The target is a MoaD/ThiS family protein from a Planctomycetaceae bacterium.

Target sequence: MQLKIRYETLLKRAAGVARQSIDVAETQDVRDIVGELASQANNKVRSMLVDAAGNMQPSLLIFVNDCQVNASDSCPLSDGDEITLMSPISGG

Starting nanobody, numbered sequentially along the chain: EVQLVESGGGLVQAGGSLRLSCAASGSLSSDDILGWYRQAPGKQRVVVASILGDDYDFYSNSVKGRFTISRDNAKNTVYLQMNSLKPEDTAVYYCWLYLAPGTDYWGQGTQVTVSS

Predicted structure:
């Protein structure tokens, strides 16, 4: 399935792009997608998506077609879904 | 604890405009995310717009170009200017404040009804 990724807030600046597409297996969920994006990202984007152990950052906000989802929830994905990722400012 | 109080909702004809306000009690940081969600009858609550600081605003695709989020830090208030309203914008609109993982606050909601 093909998914649309939208980076917002500080993630958009760190990624250098606002949007990308990714092709993934139909059985992958939101957590799998974030892990795949982190594995191919530059160091700054990776650190906003996952911690040093590879777990999803608790501050990461995730929306599927504008519906907020939790990292712990099983969220089935469909071809053409848009995943929006937002990272709040990590320095206060 | 932060309390959020929405105002500015009401009944408006399609093509009209409304301005929602959300006043926050307590101390807010410029690093906090403030925003608006909406929930139409029988639907899930969805994000409409959010703002981080003064520079990083976000809009859902359904409202981009029609709605504008802004904040006034001196008044601890966030606004949603809604222009070119459509019947599908009818929903309860909720103010939202995100401070940290597991620490967010919601207002009680304000009804917006757009008649055709």
């Amino acid at each position: 399935m093909q998914l649309k990724i939208r980076y917002e807030t500080l993630l958009k600046r760190a990624a250098g792009v606002a949007r990308q597409s990714i092709d993934v297996a139909e059985t992958q969920d939101v957590r799998d997608i974030v892990g795949e994006l982190a594995s191919q990202a530059n160091n700054k984007v990776r650190s906003m998506l996952v911690d040093a152990a590879g777990n999803m950052q608790p501050s990461l906000l995730i929306f599927v077609n504008d519906c907020q989802v939790n990292a712990s929830d099983s969220c089935p994905l469909s071809d053409g879904d848009e995943i929006t990722l937002m990272s709040p400012i990590s320095g206060g | 604890e932060v309390q959020l109080v929405e105002s500015g909702g009401g009944l408006v004809q399609a093509g009209g405009s409304l301005r929602l306000s959300c006043a926050a009690s307590g101390s807010l940081s410029s690093d906090d995310i403030l925003g608006w969600y909406r929930q139409a009858p029988g639907k899930q609550r969805v994000v409409v717009a959010s703002i981080l600081g003064d520079d990083y605003d976000f809009y859902s695709n359904s409202v981009k170009g029609r709605f504008t989020i802004s904040r006034d830090n001196a008044k601890n208030t966030v606004y949603l200017q809604m222009n070119s309203l459509k019947p599908e914008d009818t929903a309860v609109y909720y103010c939202w404040l995100y401070l940290a993982p597991g620490t967010d606050y919601w207002g009680q909601g304000t009804q917006v009804t757009v008649s055709s």

Every structure and binding outcome here is a computational prediction, not a measurement.

## Asp104→Gln

Is Asp104→Gln, in the binder's CDR3, a gain or a loss for predicted binding? Seemingly a large gain, and this mutant becomes the best design so far.

Asp104 has no lasting partner, whereas glutamine hydrogen-bonds to the target's Gln68, probably helped by its longer reach. The binder's Trp96 also settles against target Leu61, and its Tyr98 bonds to the backbone of target Pro58 and Ser59, although binder Pro101 stops resting against Ser59.

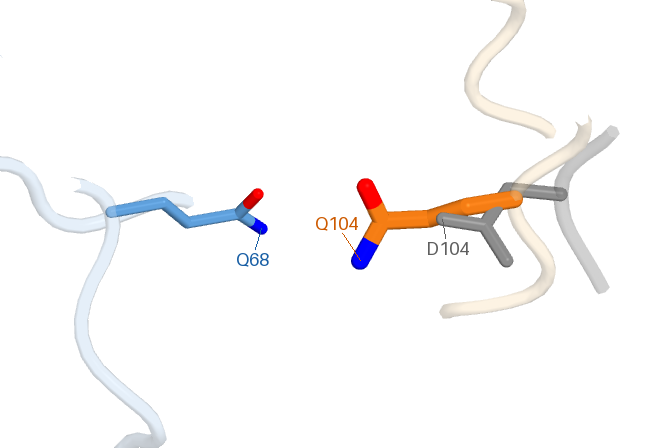
Asp104→Gln beside target Gln68, with the old side chain gray, the new one orange and the target's residues blue. Each close-up shows one of several predicted models, with close polar atoms joined by dashes; the text counts only contacts that most of the models share.

## Ile33→Leu and Tyr56→Arg

Is a mutant with Ile33→Leu in CDR1 and Tyr56→Arg in CDR2 predicted to bind more poorly than the best design so far? Yes, far more poorly, and we keep neither swap.

Ile33 ordinarily rests on the target's Pro88, while Tyr56 lies against its Thr9 and Leu10 and hydrogen-bonds to its Arg13. The mutant cannot be placed reliably on the target, so we have no new contacts to interpret.

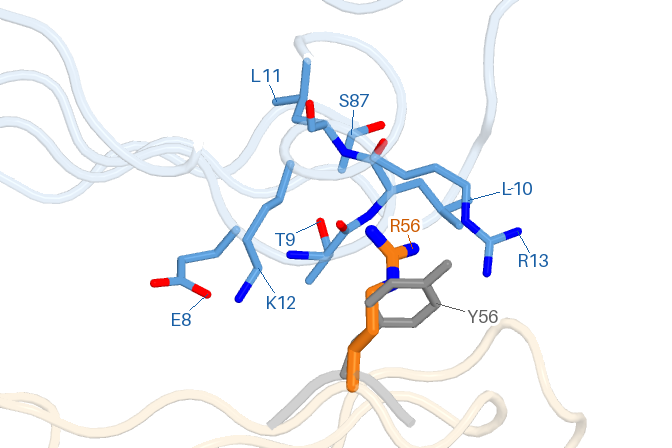
Tyr56→Arg, laid onto the earlier design's pose, near target Thr9, Leu10 and Arg13.

## Tyr56→Arg

With Tyr56→Arg alone, would the binder be expected to hold on more firmly? No, less firmly, so tyrosine stays.

Arginine still touches the target's Leu10 but loses Thr9, and the hydrogen bond to Arg13 gives way to two positive charges side by side. Repulsion and lost packing probably both cost something. The milder setback here suggests that Leu33 adds harm in the double mutant.

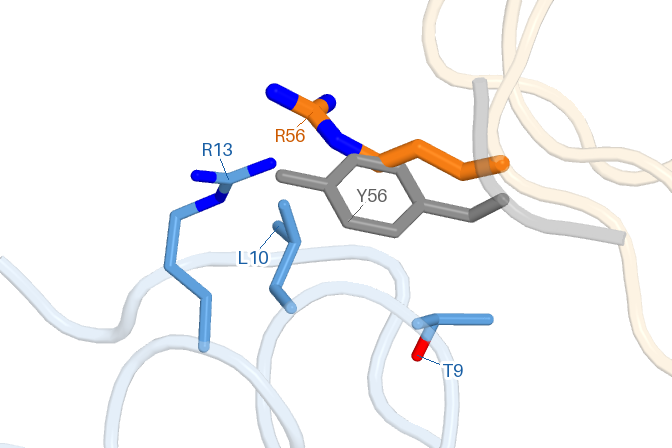
Tyr56→Arg with target Thr9, Leu10 and Arg13.

## Leu28→Ile, Tyr98→Phe and Pro101→Ser

How does a mutant with Leu28→Ile in CDR1, plus Tyr98→Phe and Pro101→Ser in CDR3, fare in the prediction? It fares better, and all three swaps go forward.

Position 28 has no stable contact either way. Phe98 keeps the ring against the target's Ser59, Leu61 and Pro88 but gives up the hydroxyl's hydrogen bonds. Ser101 only grazes target Pro58, where proline sat snugly, and loses a backbone bond to Ser59. These contacts do not explain the gain, and no single swap can claim it.

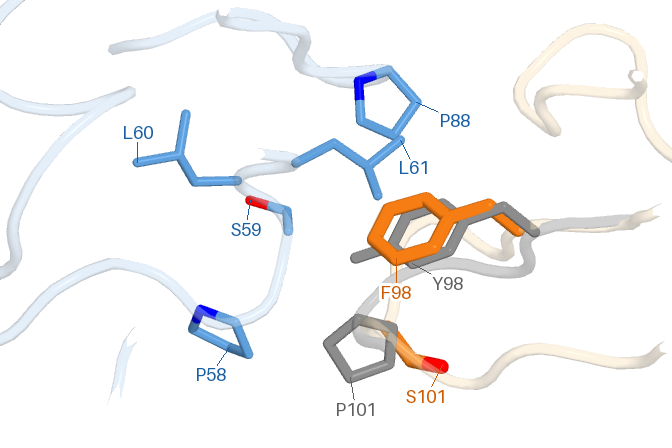
Tyr98→Phe and Pro101→Ser near target Pro58, Ser59, Leu61 and Pro88.

## Phe58→Leu and Ser101→Tyr

Do Phe58→Leu in CDR2 and Ser101→Tyr in CDR3 strengthen or weaken the modelled complex? They weaken it greatly, and both are dropped.

The binder's Phe58 spans Arg6, Glu8, Thr84 and Met86 of the target; leucine reaches only Glu8 and Met86. The binder's Asn61 also loses its hydrogen bond to Arg6. Tyr101, like serine, hardly meets target Pro58. Thinner coverage may contribute, but we cannot divide the blame.

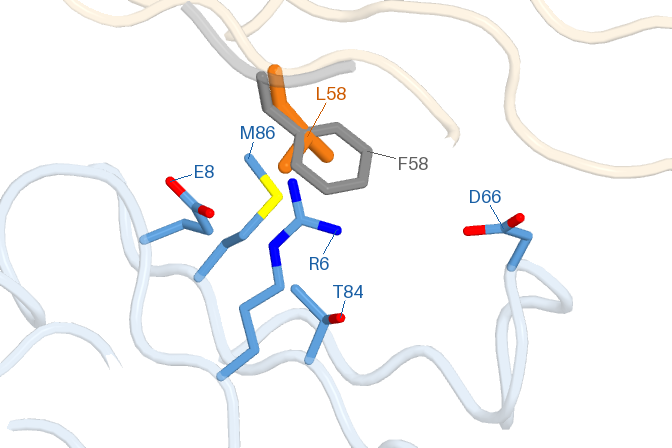
Phe58→Leu with target Arg6, Glu8, Thr84 and Met86.

## Phe98→Leu

Is complex formation predicted to be favored or disfavored by Phe98→Leu in CDR3? Strongly disfavored, so phenylalanine remains.

Leucine holds the target's Leu61 and Pro88 but lets go of Ser59. Farther off, the binder's Gln44, Val46 and Leu52 lose target Cys67, Asp66 and Pro88, respectively. The broad, flat ring seems to seat the binder in a way that a smaller hydrophobic side chain cannot.

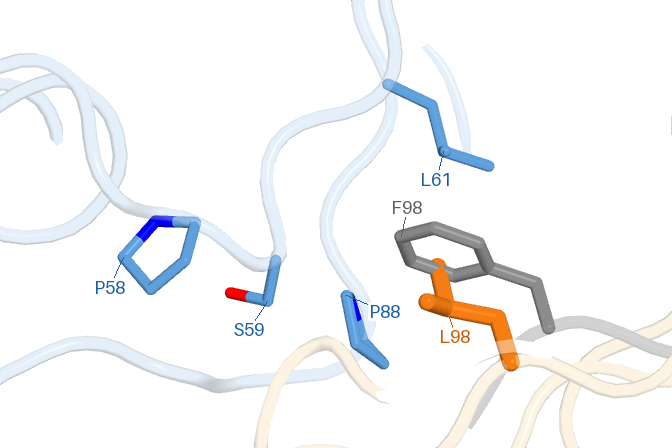
Phe98→Leu with target Ser59, Leu61 and Pro88.

## Asp32→Ser and Asp57→Pro

Would you call Asp32→Ser in CDR1 with Asp57→Pro in CDR2 a gain or a loss for predicted binding? Seemingly a gain, and the best design so far now carries both.

Ser32 brushes the target's Pro88, where aspartate had no settled contact. Position 57 only skims target Glu8 before and after, while the binder's Ile33 gains target Met86. Removing negative charge near Glu8 may help, as may a stiffer loop, but neither swap is tested alone.

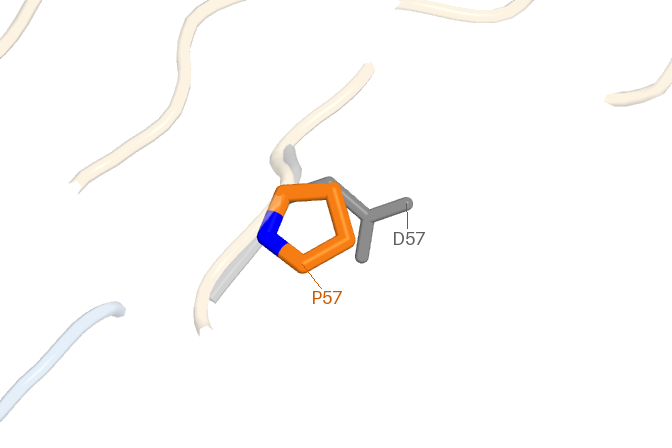
Asp57→Pro, with no target residue close enough to be drawn.

## Ile33→Leu, Tyr56→Arg and Leu99→Gln

Do we expect a poorer binder from Ile33→Leu and Tyr56→Arg together with Leu99→Gln in CDR3? Yes, a much poorer one, and none is retained.

The binder adopts a different pose. Leu33 keeps the target's Met86 but loses Pro88. Arg56 abandons tyrosine's partners, Thr9, Leu10 and Arg13, and forms a salt bridge with target Glu8 beside the like-charged Arg6. Position 99 makes no lasting contact either way. A new salt bridge, it appears, need not repay a disrupted fit.

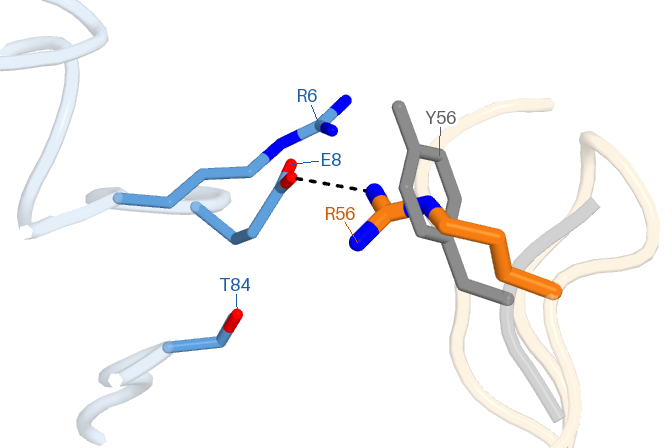
Tyr56→Arg near target Arg6, Glu8 and Thr84, with the old binder laid onto the new pose.

## Leu52→Phe and Phe58→Ile

With Leu52→Phe and Phe58→Ile, both in CDR2, would the modelled grip be firmer? No, about as firm as before, and we keep the earlier residues.

Phe52 covers the same target residues as leucine: Thr9, Leu10 and Pro88. Ile58 retains only Glu8 and Met86, and the binder's Asn61 loses its bonds to target Arg6 and Glu82. Meanwhile binder Tyr56 trades its contact with Leu10 for hydrogen bonds to Glu8, Lys12 and the Thr9 backbone. These may compensate, so losing the ring at 58 is not always costly.

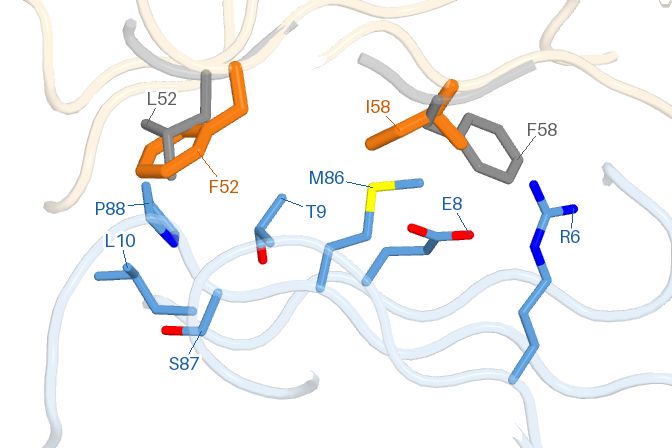
Phe58→Ile and Leu52→Phe among target Glu8, Thr9, Leu10, Met86 and Pro88.

## Ser32→Phe

How does Ser32→Phe in CDR1 fare in predicted binding against the best design so far? About equally, so serine stays.

Despite its bulk, phenylalanine only brushes the target's Pro88, as serine does. The binder's Asp31 gains contact with Pro88, and its Ala100 makes a backbone bond with target Ser59, to no clear benefit. Position 32 probably lies too near the rim for size to matter.

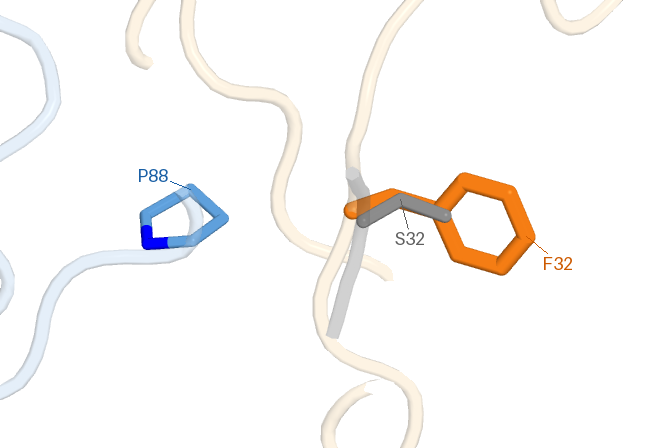
Ser32→Phe beside target Pro88.

## Phe58→Gly

Does Phe58→Gly in CDR2 strengthen or weaken the predicted complex? It weakens it, and the swap is set aside.

With no side chain, position 58 scarcely reaches the target's Glu8 and leaves Arg6, Thr84 and Met86 altogether. The binder's Ser50 moves against Met86 as its Ile33 slips off. That exchange apparently cannot replace the surface the ring covered.

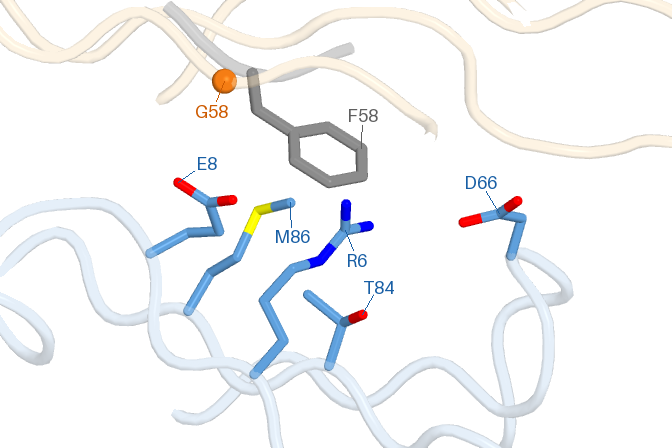
Phe58→Gly with target Arg6, Glu8, Thr84 and Met86.

## Ser50→Tyr

Does the prediction favor or disfavor complex formation with Ser50→Tyr in CDR2? It strongly disfavors it, and we keep serine.

Serine just skirts the target's Met86, while tyrosine presses against both Met86 and Phe63. But the binder's Tyr37 loses Phe63, and its Phe58 loses Thr84 and Met86. The new ring seems to crowd out neighbors that already use this surface.

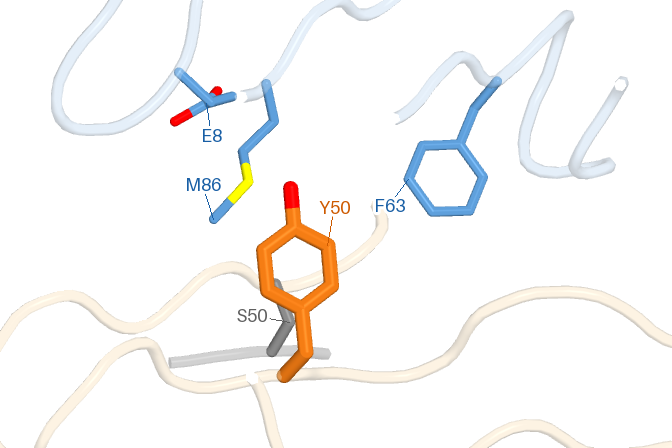
Ser50→Tyr with target Glu8, Phe63 and Met86.

## Phe58→Tyr

Is Phe58→Tyr in CDR2 a gain or a loss for computed binding? Seemingly neither, so the best design so far stands.

The ring still spans the target's Arg6, Glu8, Thr84 and Met86, and the added hydroxyl bonds to its Asp66. That bond may merely repay the cost of taking polar groups out of water.

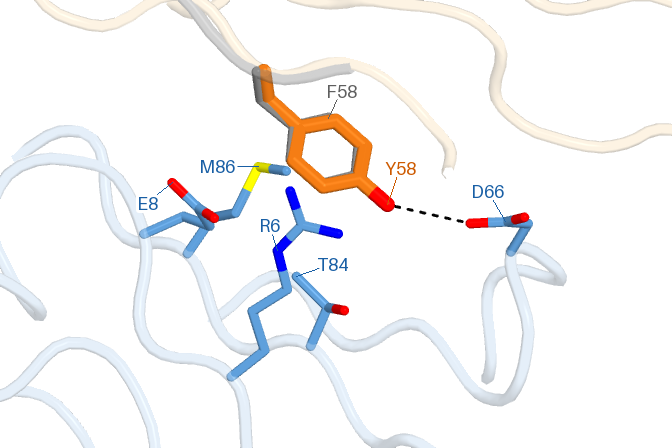
Phe58→Tyr with target Arg6, Glu8, Asp66, Thr84 and Met86.

## Tyr56→Asn, Tyr59→Gln and Ser101→Tyr

Is a mutant with Tyr56→Asn and Tyr59→Gln in CDR2, plus Ser101→Tyr in CDR3, predicted to be a poorer binder? Yes, poorer, and all three are left behind.

Asn56 loses the target's Thr9 and Leu10 and only just reaches Arg13. Gln59 preserves the backbone bond to target Arg6, and Tyr101 remains marginal at Pro58. The binder's Lys64 even escapes the like charge of Arg6. Shortening residue 56 is the likeliest cause, though this mutant does not isolate it.

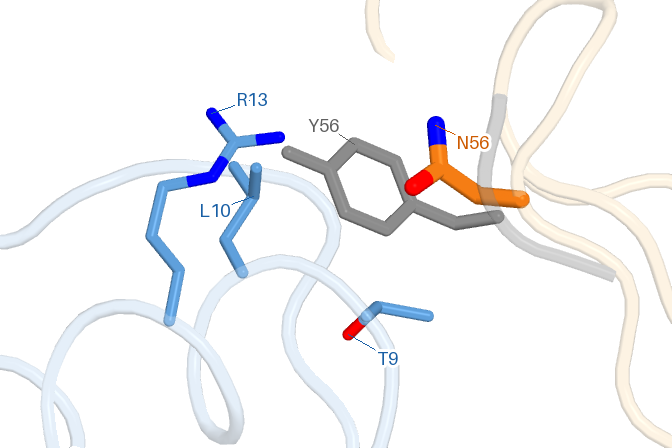
Tyr56→Asn with target Thr9, Leu10 and Arg13.

## Asp31→Phe and Pro57→Asn

Would Asp31→Phe in CDR1 and Pro57→Asn in CDR2 give a firmer predicted hold? No, much the same hold, and neither is adopted.

Either residue at 31 leans on the target's Ile89, and either at 57 skims its Glu8. The binder's Asn61 loses its bond to target Glu82 without evident penalty. Unless the swaps offset each other, neither a ring at 31 nor proline at 57 offers anything special.

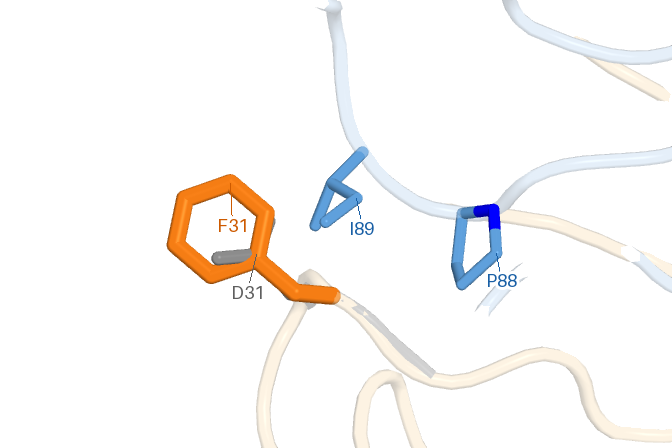
Asp31→Phe near target Pro88 and Ile89.

## Ser101→Thr

How does Ser101→Thr in CDR3 fare in the modelled complex? About equally, so we stay with serine.

Both small, polar side chains make only glancing contact with the target's Pro58. Threonine's extra methyl group presumably finds nothing to fill.

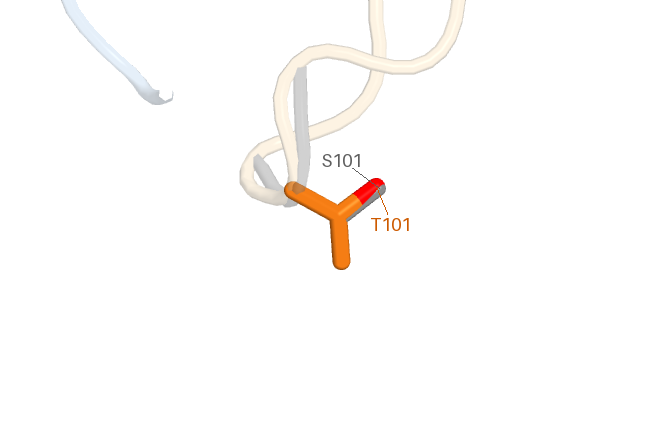
Ser101→Thr, with no target residue near enough to be drawn.

## Phe58→Glu and Gln104→Asn

Do Phe58→Glu in CDR2 and Gln104→Asn in CDR3 strengthen or weaken the computed complex? They weaken it sharply, and both are discarded.

Glu58 gains a salt bridge with the target's Lys12 and a bond to its Thr9 backbone, but leaves Arg6, Thr84 and Met86 and lies against the like-charged Glu8. The binder's Tyr56 loses Thr9, its Asn61 loses Arg6, and its Trp96 replaces Tyr37 against target Phe63. Asn104 still bonds to target Gln68, so suspicion falls on the glutamate, without proof.

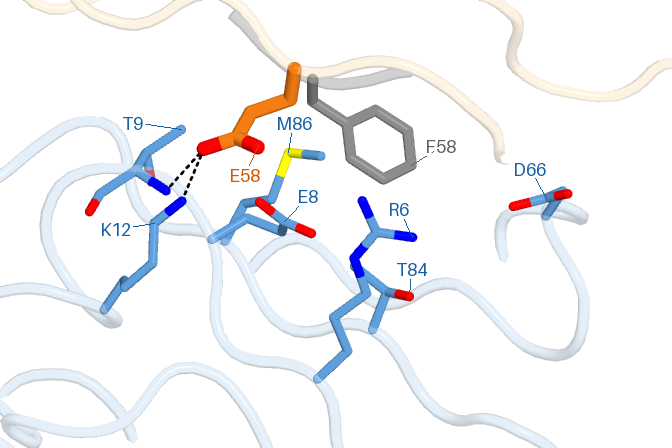
Phe58→Glu among target Arg6, Glu8, Thr9, Lys12 and Met86.

## Tyr59→Glu

Is complex formation expected to be favored or disfavored by Tyr59→Glu in CDR2? Neither, and tyrosine is kept.

Position 59 bonds to the target's Arg6 through its own backbone, which probably explains why such different side chains serve alike. The binder's Ile33 loses target Met86 at no apparent cost.

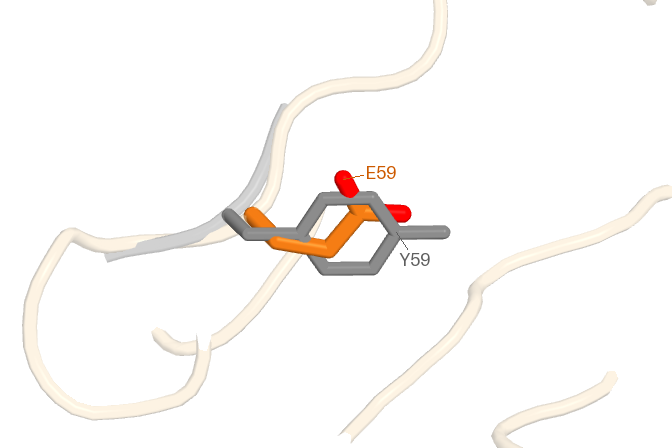
Tyr59→Glu, with no target residue close enough to appear.

## Tyr56→Ile and Phe98→Leu

Are Tyr56→Ile in CDR2 and Phe98→Leu in CDR3 together a gain or a loss for predicted binding? Seemingly a large loss, so neither goes forward.

Ile56 keeps the target's Thr9 but loses Leu10 and the bond to Arg13, while Leu98 again misses Ser59. The binder's Ile33 and Leu52 lose target Met86 and Thr9, respectively, and new contacts from its Tyr37 and Ala100 do not appear to compensate. Leu98 alone is already very costly, so Ile56's share is uncertain.

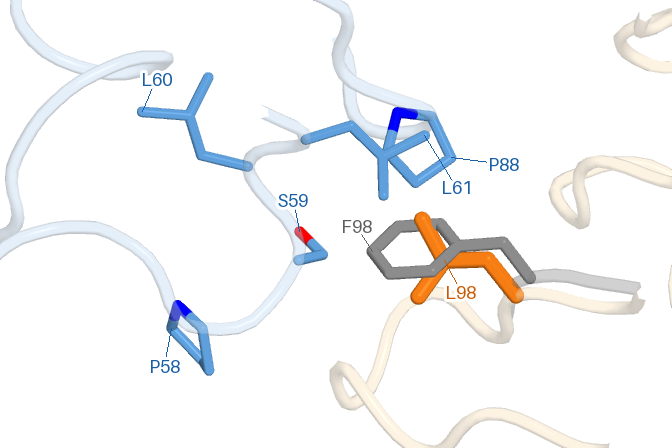
Phe98→Leu near target Ser59, Leu61 and Pro88.

## The resulting design

The best design overall carries Leu28→Ile, Asp32→Ser, Asp57→Pro, Tyr98→Phe, Pro101→Ser and Asp104→Gln. It is predicted to bind far better than the starting nanobody, with a confidently modelled interface.

Its sequence: EVQLVESGGGLVQAGGSLRLSCAASGSISSDSILGWYRQAPGKQRVVVASILGDDYPFYSNSVKGRFTISRDNAKNTVYLQMNSLKPEDTAVYYCWLFLASGTQYWGQGTQVTVSS

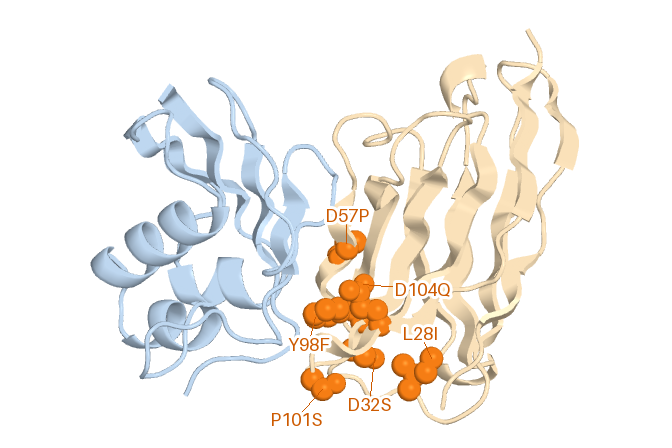
The whole final complex, with the target pale blue, the binder pale orange and the side chains that differ from the start as orange spheres.

So what does this target want from a binder? The predictions favor an aromatic ring at binder position 98, over target Ser59, Leu61 and Pro88, and a tyrosine at 56 that covers Thr9 and Leu10 while bonding to Arg13. At 58 they favor phenylalanine or tyrosine across Arg6, Glu8, Thr84 and Met86, although isoleucine is tolerated alongside Phe52. At 104 they prefer glutamine, bonded to Gln68, to aspartate.

Around these positions, the binder's Ile33 and Leu52 supply hydrophobic contact with target Pro88. Its framework residues Tyr37, Gln44, Val46 and Val47, never varied here, meet the target's Phe63 and Asp66 to Gln68. Binder positions 31, 32, 57, 59 and 101 seem more forgiving.

The predictions argue against a bulky ring at 50, leucine at 98, glycine at 58 and a positive charge at 56, and less certainly against glutamate at 58 and leucine at 33. They give little reward for a new hydrogen bond or salt bridge that comes at the expense of existing packing.